Engineer: The target is a HAD family phosphatase from unclassified bacteria, possibly just one domain of it: MRQSDISVIFDMDGTIFDTERLVLDCWEQVGERHGIPGIREVFMQCIGTNNVRTQEIVYEHYGNDFPYEKFRGESSVLFHEIAGTQGIPVKPGAAELLKYLSEEKVPLGLASSTRLAVVTQELQEAGLYDYFHVVVGGDLLKNSKPAPDIYMMTCRRMGALPENTYAVEDSYNGIRSAHSACLRPIMVPDLMPATEEMRNLSVAVFEDLFQVKEYFETILG

The starting minibinder is: LTIGVVDLDEAGLTAYEAILEELEAAGADVDLPDDAPIPVDADGKIITFEPSKLGGKSYLFAFTYDPDEEDEAEEAIMSLTKEDLEALVEAAQ

Computed backbone of the complex, before any changes:
Amino acid sequence: MRQSDISVIFDMDGTIFDTERLVLDCWEQVGERHGIPGIREVFMQCIGTNNVRTQEIVYEHYGNDFPYEKFRGESSVLFHEIAGTQGIPVKPGAAELLKYLSEEKVPLGLASSTRLAVVTQELQEAGLYDYFHVVVGGDLLKNSKPAPDIYMMTCRRMGALPENTYAVEDSYNGIRSAHSACLRPIMVPDLMPATEEMRNLSVAVFEDLFQVKEYFETILG
Amino acid sequence: LTIGVVDLDEAGLTAYEAILEELEAAGADVDLPDDAPIPVDADGKIITFEPSKLGGKSYLFAFTYDPDEEDEAEEAIMSLTKEDLEALVEAAQ
């Protein structure tokens, strides 16, 4: 059963959960509440920037008298209200992929830069926690992605060989981390597109998790 | 390095609930910002967690260590295998 001896490790934010889309939805709702046009276009320019640069972009579009801290605060309150009552949206295909792999007896791990308490809360609320044999959060190790540490540790806890273990990731640093740990990275870009580097480091790049499921159906079928 | 084990099924707790209870019992700040450092208990020791499913049962491991020993503790934690965790569960019973 060497073909069936594979394992899969998932990243969380941007891979399992549609975290950035929820942030965008909250920005749009607060923007509509206050009659602020063009929020989506502004948000897309802010992806991958820190708070200082985000604020500068917002001021460039709306003027220096824009109530940025009020807007950000209202958006954060709405985000936590939605997350606390409905959970963070699960990425399309995530539940289907996890269910399929679990039914095929594929060991599943999760390796996230997010603090463990948050990871466990979000997975439990989404009904996805029980799929994972091993869950490693960001507060367990000092060396974050792109360092290989989190993937190496997760593999070890699973009793998995790195060369037989896939990593499903949305981020550049996540793919670098998994590749450096000698895993088989699969990229599913979230809001930022795959680069030539990402294609070179990954065994595959797919548009969504349904395509990842199809890929594993071929391997395991 | 001190390693505690919580049997989540016996306790009737989710991993998240058990983490919060352990942090509160240790006197650590539960409501830290997203960018806050790793939790520190009332004695100044670092406390981190790892949930694990072993033999069809759910456990939470708690790792407590002195900040002065962080590099050694992290190396020891990273080196643990599935079999090591199983042995820790057995010893805790």

Analyst: All structures and binding outcomes here come from computation, not from experiment.

Engineer: What happens when the binder's alanine 15 goes to proline, serine 52 to alanine and lysine 82 to proline?

Analyst: This candidate scores above the start and becomes the parent sequence. Pro15 keeps alanine's packing against target Thr120 and Tyr129, while Ala52 gives up a faint contact. Pro82 rests on target Arg157, which lysine only grazed. Prolines may steady these two helices, but no single mutation can be credited.

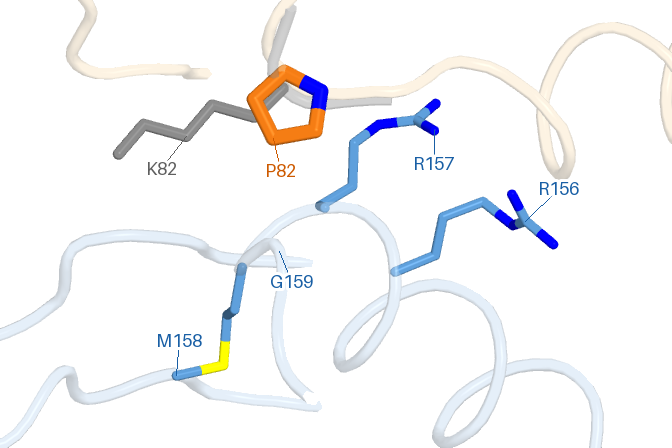
Lysine 82 to proline near target Arg156, Arg157 and Met158, with the old side chain gray, the new one orange and target residues blue. In every panel, a dashed line is a polar contact in that particular model; the text counts only contacts that most of the models share.

Engineer: What about glutamate 50 to alanine?

Analyst: Predicted binding is much weaker. Glu50, on the binder's second strand, packs against target Arg157 and forms a salt bridge with it. Alanine has neither the charge nor the reach, and binder Leu80 also loses its backbone hydrogen bond to that arginine.

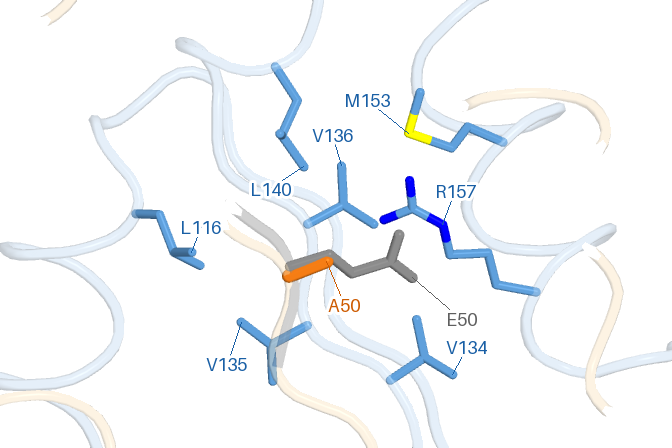
Glutamate 50 to alanine, with target Leu116, Leu140 and Arg157.

Engineer: And isoleucine 38 to proline?

Analyst: It is computed to be favorable and joins the parent sequence. Either side chain lies against target Asp139, but binder Asp34 gains a backbone hydrogen bond to target Arg115. Proline may hold this loop in a shape that suits the pairing.

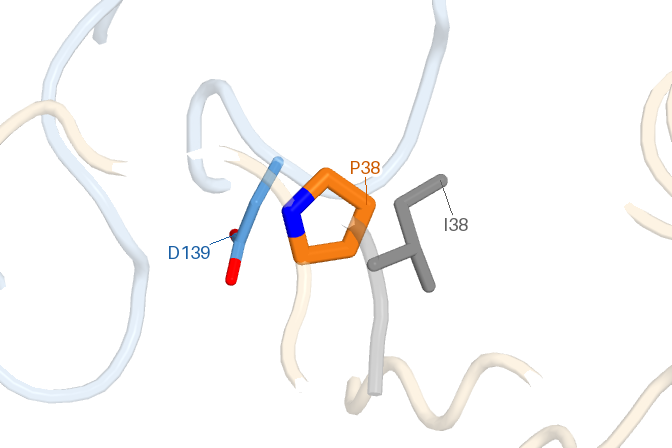
Isoleucine 38 to proline beside target Asp139.

Engineer: How does threonine 48 to valine fare?

Analyst: It scores level with the parent sequence and is not kept. These similarly shaped residues both pack from the second strand onto target Leu140, so the hydroxyl seems dispensable.

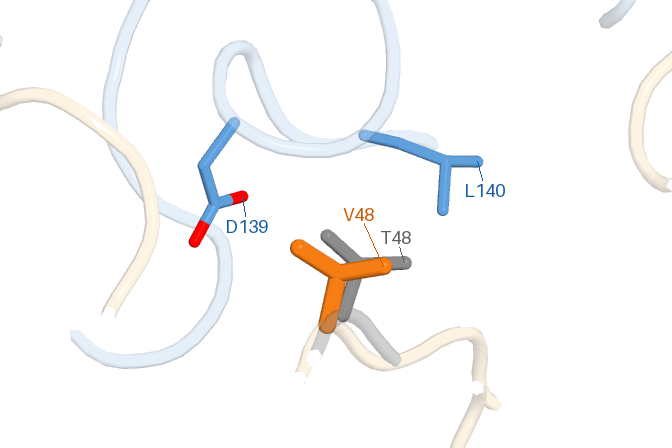
Threonine 48 to valine near target Asp139 and Leu140.

Engineer: Take proline 33 to arginine, methionine 78 to isoleucine and proline 82 to alanine together.

Analyst: The combination scores below the parent sequence. In the second helix, Ile78 trades contact with target Asp149 for Leu140 and adds backbone hydrogen bonds, as does Ala82. Arg33 retains its backbone bond to target Arg115, but binder Leu32 and Asp34 lose theirs. That loosened loop may outweigh the gains.

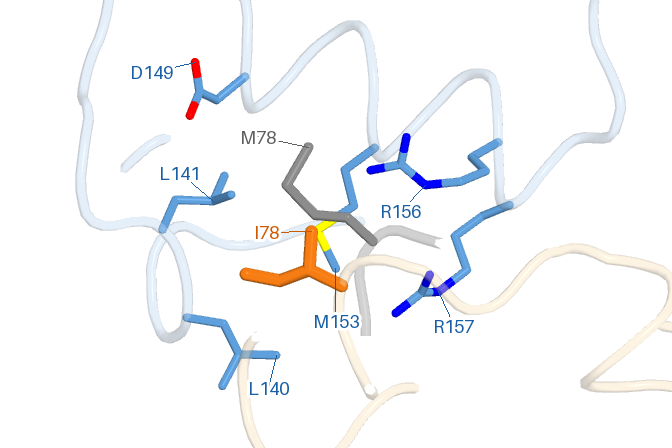
Methionine 78 to isoleucine among target Leu140, Leu141, Asp149 and Met153.

Engineer: What does valine 30 to threonine do?

Analyst: Predicted binding is essentially unchanged, so valine stays. This loop position goes from no steady contact to merely brushing target Arg115.

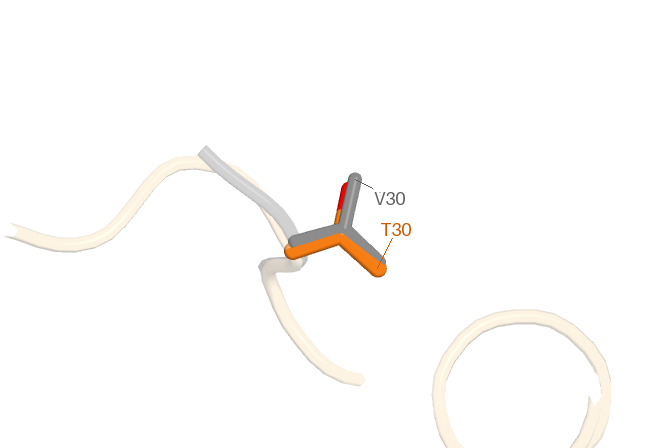
Valine 30 to threonine, with no target residue close enough to draw.

Engineer: Suppose proline 38 goes to asparagine, glutamate 50 to aspartate, proline 82 to leucine and leucine 85 to isoleucine.

Analyst: That is computed to be highly unfavorable. The binder shifts, and none of the four new residues holds a steady contact. The salt bridge to target Arg157 disappears, along with packing on Asp139 and hydrogen bonds to Gln124 and Arg115. Any of the mutations could contribute.

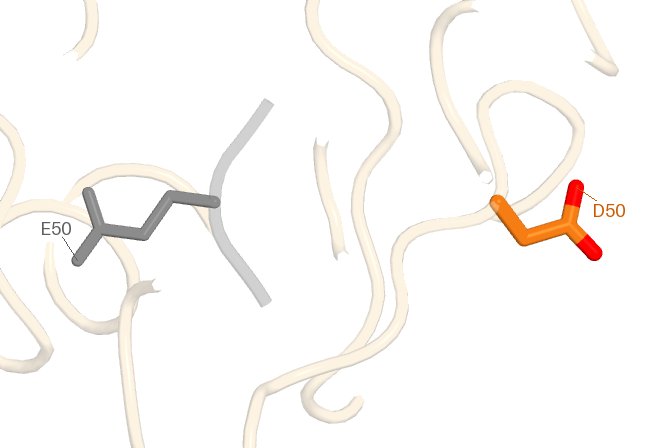
Glutamate 50 to aspartate, with the old binder laid onto the new pose and no target residue close enough to draw.

Engineer: How about phenylalanine 49 to tyrosine, proline 51 to histidine and glutamate 74 to glutamine?

Analyst: The candidate scores far below the parent sequence. Tyr49 stays marginal. His51 leaves target Leu116 but hydrogen-bonds to Tyr129 and the Val135 backbone. Gln74 removes a negative charge near target Asp149 and still packs against Leu141 and Lys142. These contacts look reasonable and do not explain the drop.

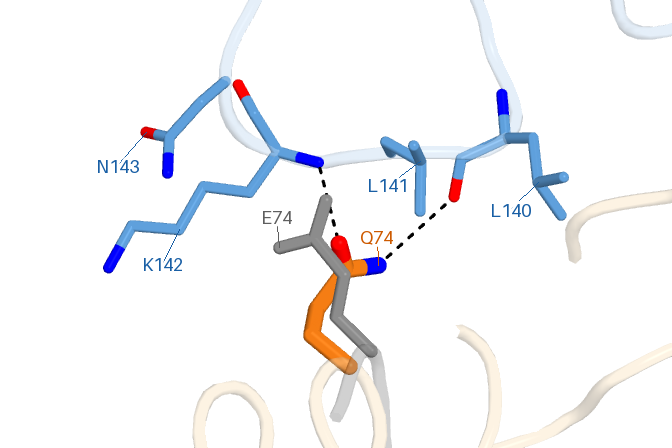
Glutamate 74 to glutamine beside target Leu140, Leu141 and Lys142.

Engineer: And proline 51 to alanine alone?

Analyst: It scores about the same, and the parent sequence stands. Unlike proline, alanine has a backbone NH, and the strand now hydrogen-bonds to target Val135. Packing on Tyr129 survives while that on Leu116 goes, perhaps an even trade.

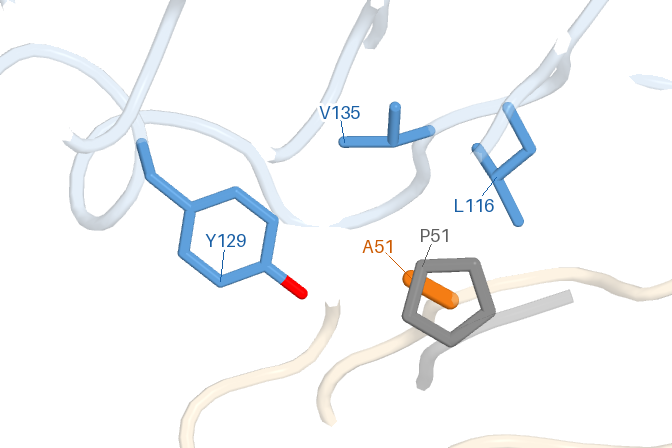
Proline 51 to alanine, with target Leu116, Tyr129 and Val135.

Engineer: What comes of proline 15 to histidine, aspartate 35 to tyrosine, leucine 80 to alanine and leucine 85 to aspartate?

Analyst: Predicted binding is far weaker, and the binder has no reliable placement. Histidine might crowd target Thr120 and Tyr129, where proline sat. Replacing both leucines might destabilize the binder near target Arg157. Neither idea can be checked against new contacts.

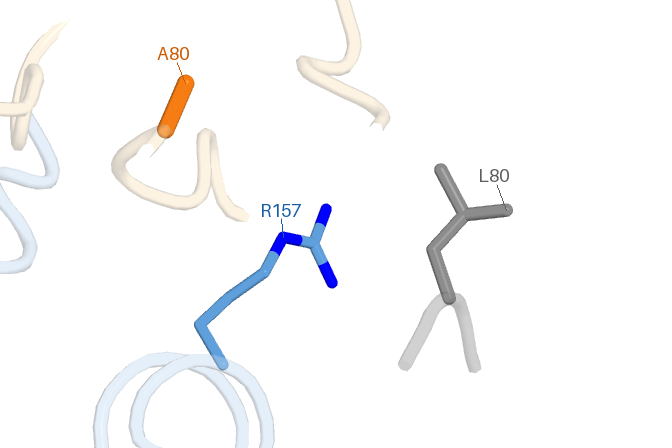
Leucine 80 to alanine near target Arg157, with the variant laid onto the earlier pose.

Engineer: Consider proline 15 to valine, glutamate 50 to asparagine, glutamate 74 to arginine and isoleucine 77 to leucine.

Analyst: Together they score well below the parent sequence. Val15 preserves its packing and Arg74 adds hydrogen bonds to the target backbone, but Leu77 leaves target Leu140. Asn50 offers target Arg157 only a neutral hydrogen bond. The missing salt bridge is a plausible cause, though not isolated here.

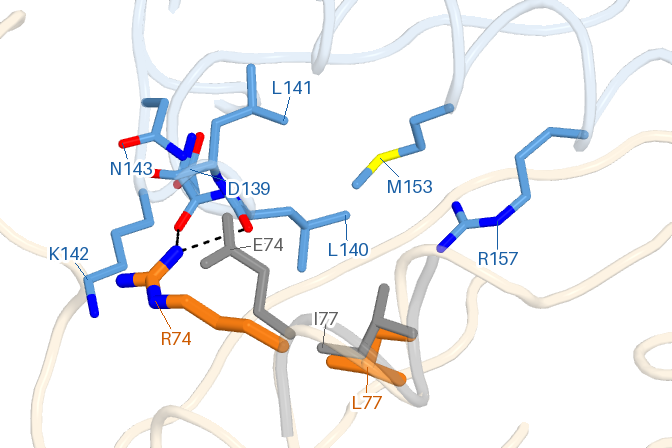
Glutamate 74 to arginine and isoleucine 77 to leucine, near target Asp139, Leu140, Lys142 and Arg157.

Engineer: What about glutamate 24 to alanine?

Analyst: The computed effect is neutral, and it is not adopted. Neither residue makes steady target contact from this spot on the first helix.

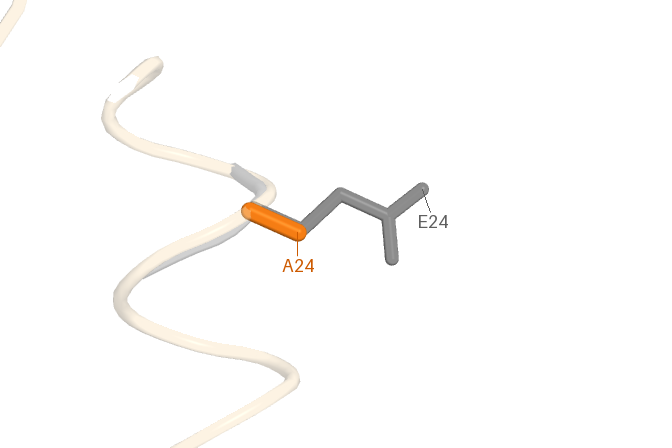
Glutamate 24 to alanine, with no target residue within drawing range.

Engineer: And tyrosine 16 to leucine, aspartate 35 to tryptophan and glutamate 50 to glutamine?

Analyst: This set is computed to be very unfavorable. Leu16 loses tyrosine's contact with target Ala117, while Trp35 reaches a new patch at target Asn51, Glu69 and Arg72. Gln50 still packs on target Arg157 and hydrogen-bonds to it, but lacks the charge. That suggests length alone is insufficient, although the first helix loses contacts too.

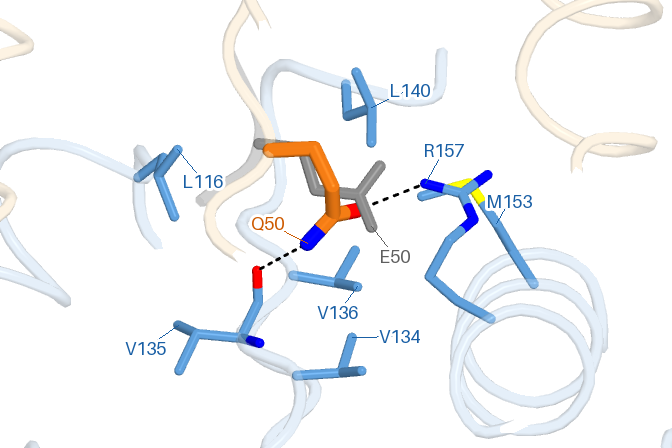
Glutamate 50 to glutamine, with target Val135 and Arg157.

Engineer: How do glutamate 21 to glutamine, threonine 48 to valine, proline 51 to alanine and glutamate 83 to alanine do together?

Analyst: Predicted binding is stronger, and all four enter the parent sequence. Val48 stays on target Leu140, and Ala51 again pairs with the Val135 backbone. Binder Lys53 gains contacts with target Asp130 and His133, while binder Asp34 lets go of Arg115. The mutations at 48 and 51 are each neutral alone, and positions 21 and 83 make no steady contact, so the source of the gain is unclear.

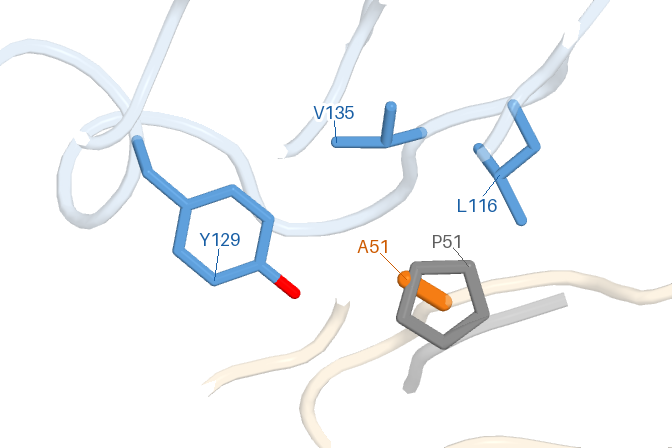
Proline 51 to alanine beside target Leu116, Tyr129 and Val135.

Engineer: What happens with leucine 32 to tyrosine, valine 48 to isoleucine and proline 82 to serine?

Analyst: The result scores far below the parent sequence. Tyr32 gains packing on target Arg115 and a hydrogen bond to Asp139, and Ile48 still meets Leu140. Ser82 only skims target Arg157 and Gly159, where proline packed. That loss may matter, but the contacts hardly account for so large a fall.

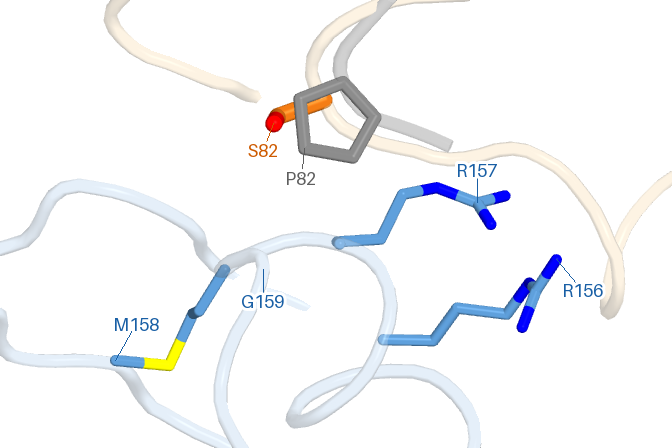
Proline 82 to serine near target Arg156, Arg157 and Gly159.

Engineer: Take proline 15 to isoleucine, alanine 51 to leucine, aspartate 71 to glutamine and leucine 85 to glutamate.

Analyst: They are computed to be strongly unfavorable, leaving no trustworthy binding arrangement. Ile15 and Leu51 both add bulk where smaller residues met target Tyr129. Gln71 cannot keep the salt bridge to target Lys142, and Glu85 replaces a leucine resting on Arg157. Which matters most is unresolved.

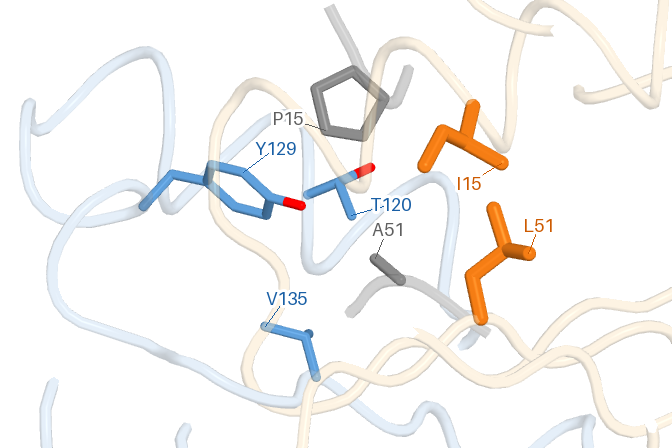
Alanine 51 to leucine and proline 15 to isoleucine near target Thr120, Tyr129 and Val135, with the variant laid onto the earlier pose.

Engineer: And glutamate 50 to aspartate by itself?

Analyst: Predicted binding is much weaker. Aspartate keeps the salt bridge to target Arg157 but packs on Leu140 instead of the arginine. Binder Ala51 loses target Tyr129, and binder Ser79 loses its backbone bond to Arg156. Charge alone seems insufficient, and glutamate's extra carbon probably sets the spacing.

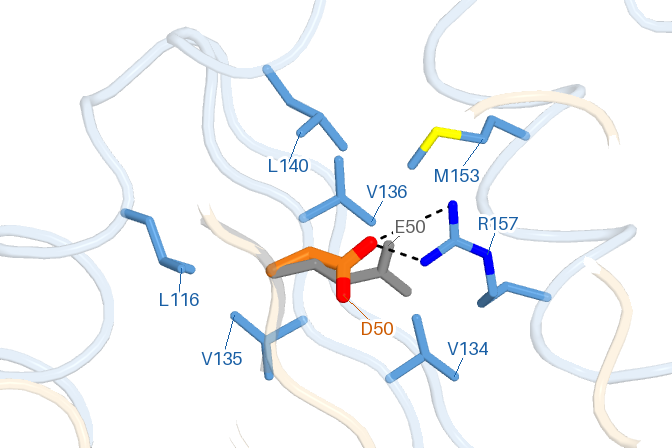
Glutamate 50 to aspartate, with target Leu140 and Arg157.

Engineer: Which design is best overall?

Analyst: The candidate that introduces Gln21, Val48, Ala51 and Ala83 on top of Pro15, Pro38, Ala52 and Pro82. It scores far above the start, with a confidently predicted interface: LTIGVVDLDEAGLTPYEAILQELEAAGADVDLPDDAPPPVDADGKIIVFEAAKLGGKSYLFAFTYDPDEEDEAEEAIMSLTPADLEALVEAAQ

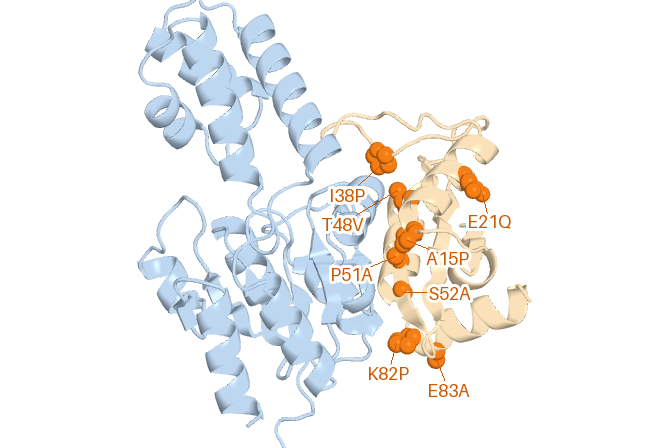
The final complex, with the target pale blue, the binder pale orange and side chains that differ from the start as orange spheres.

Engineer: What does this target want from a binder?

Analyst: The predictions most clearly favor glutamate at binder position 50, with both the charge and the length to engage target Arg157. The backbones of binder Ile77 and Leu80 and the side chains of Pro82 and Leu85 surround that same arginine. They also favor proline at loop position 38.

Support for the rest is less direct. Nonpolar binder residues Val48, Phe63, Ile77 and Met78 cover target Leu140 and Leu141, while acidic Asp71 and Glu74 meet Lys142. Compact Pro15 and Ala51 sit against target Tyr129, with binder Tyr16 and Ile19 on the neighboring target helix. Backbone bonds join binder Ala51 and Lys53 to target Val135 and His133.

The predictions argue against shortening or neutralizing Glu50. More tentatively, since these come only in combinations, they discourage larger residues at 15 and 51, replacing Pro82, and acidic residues at 85.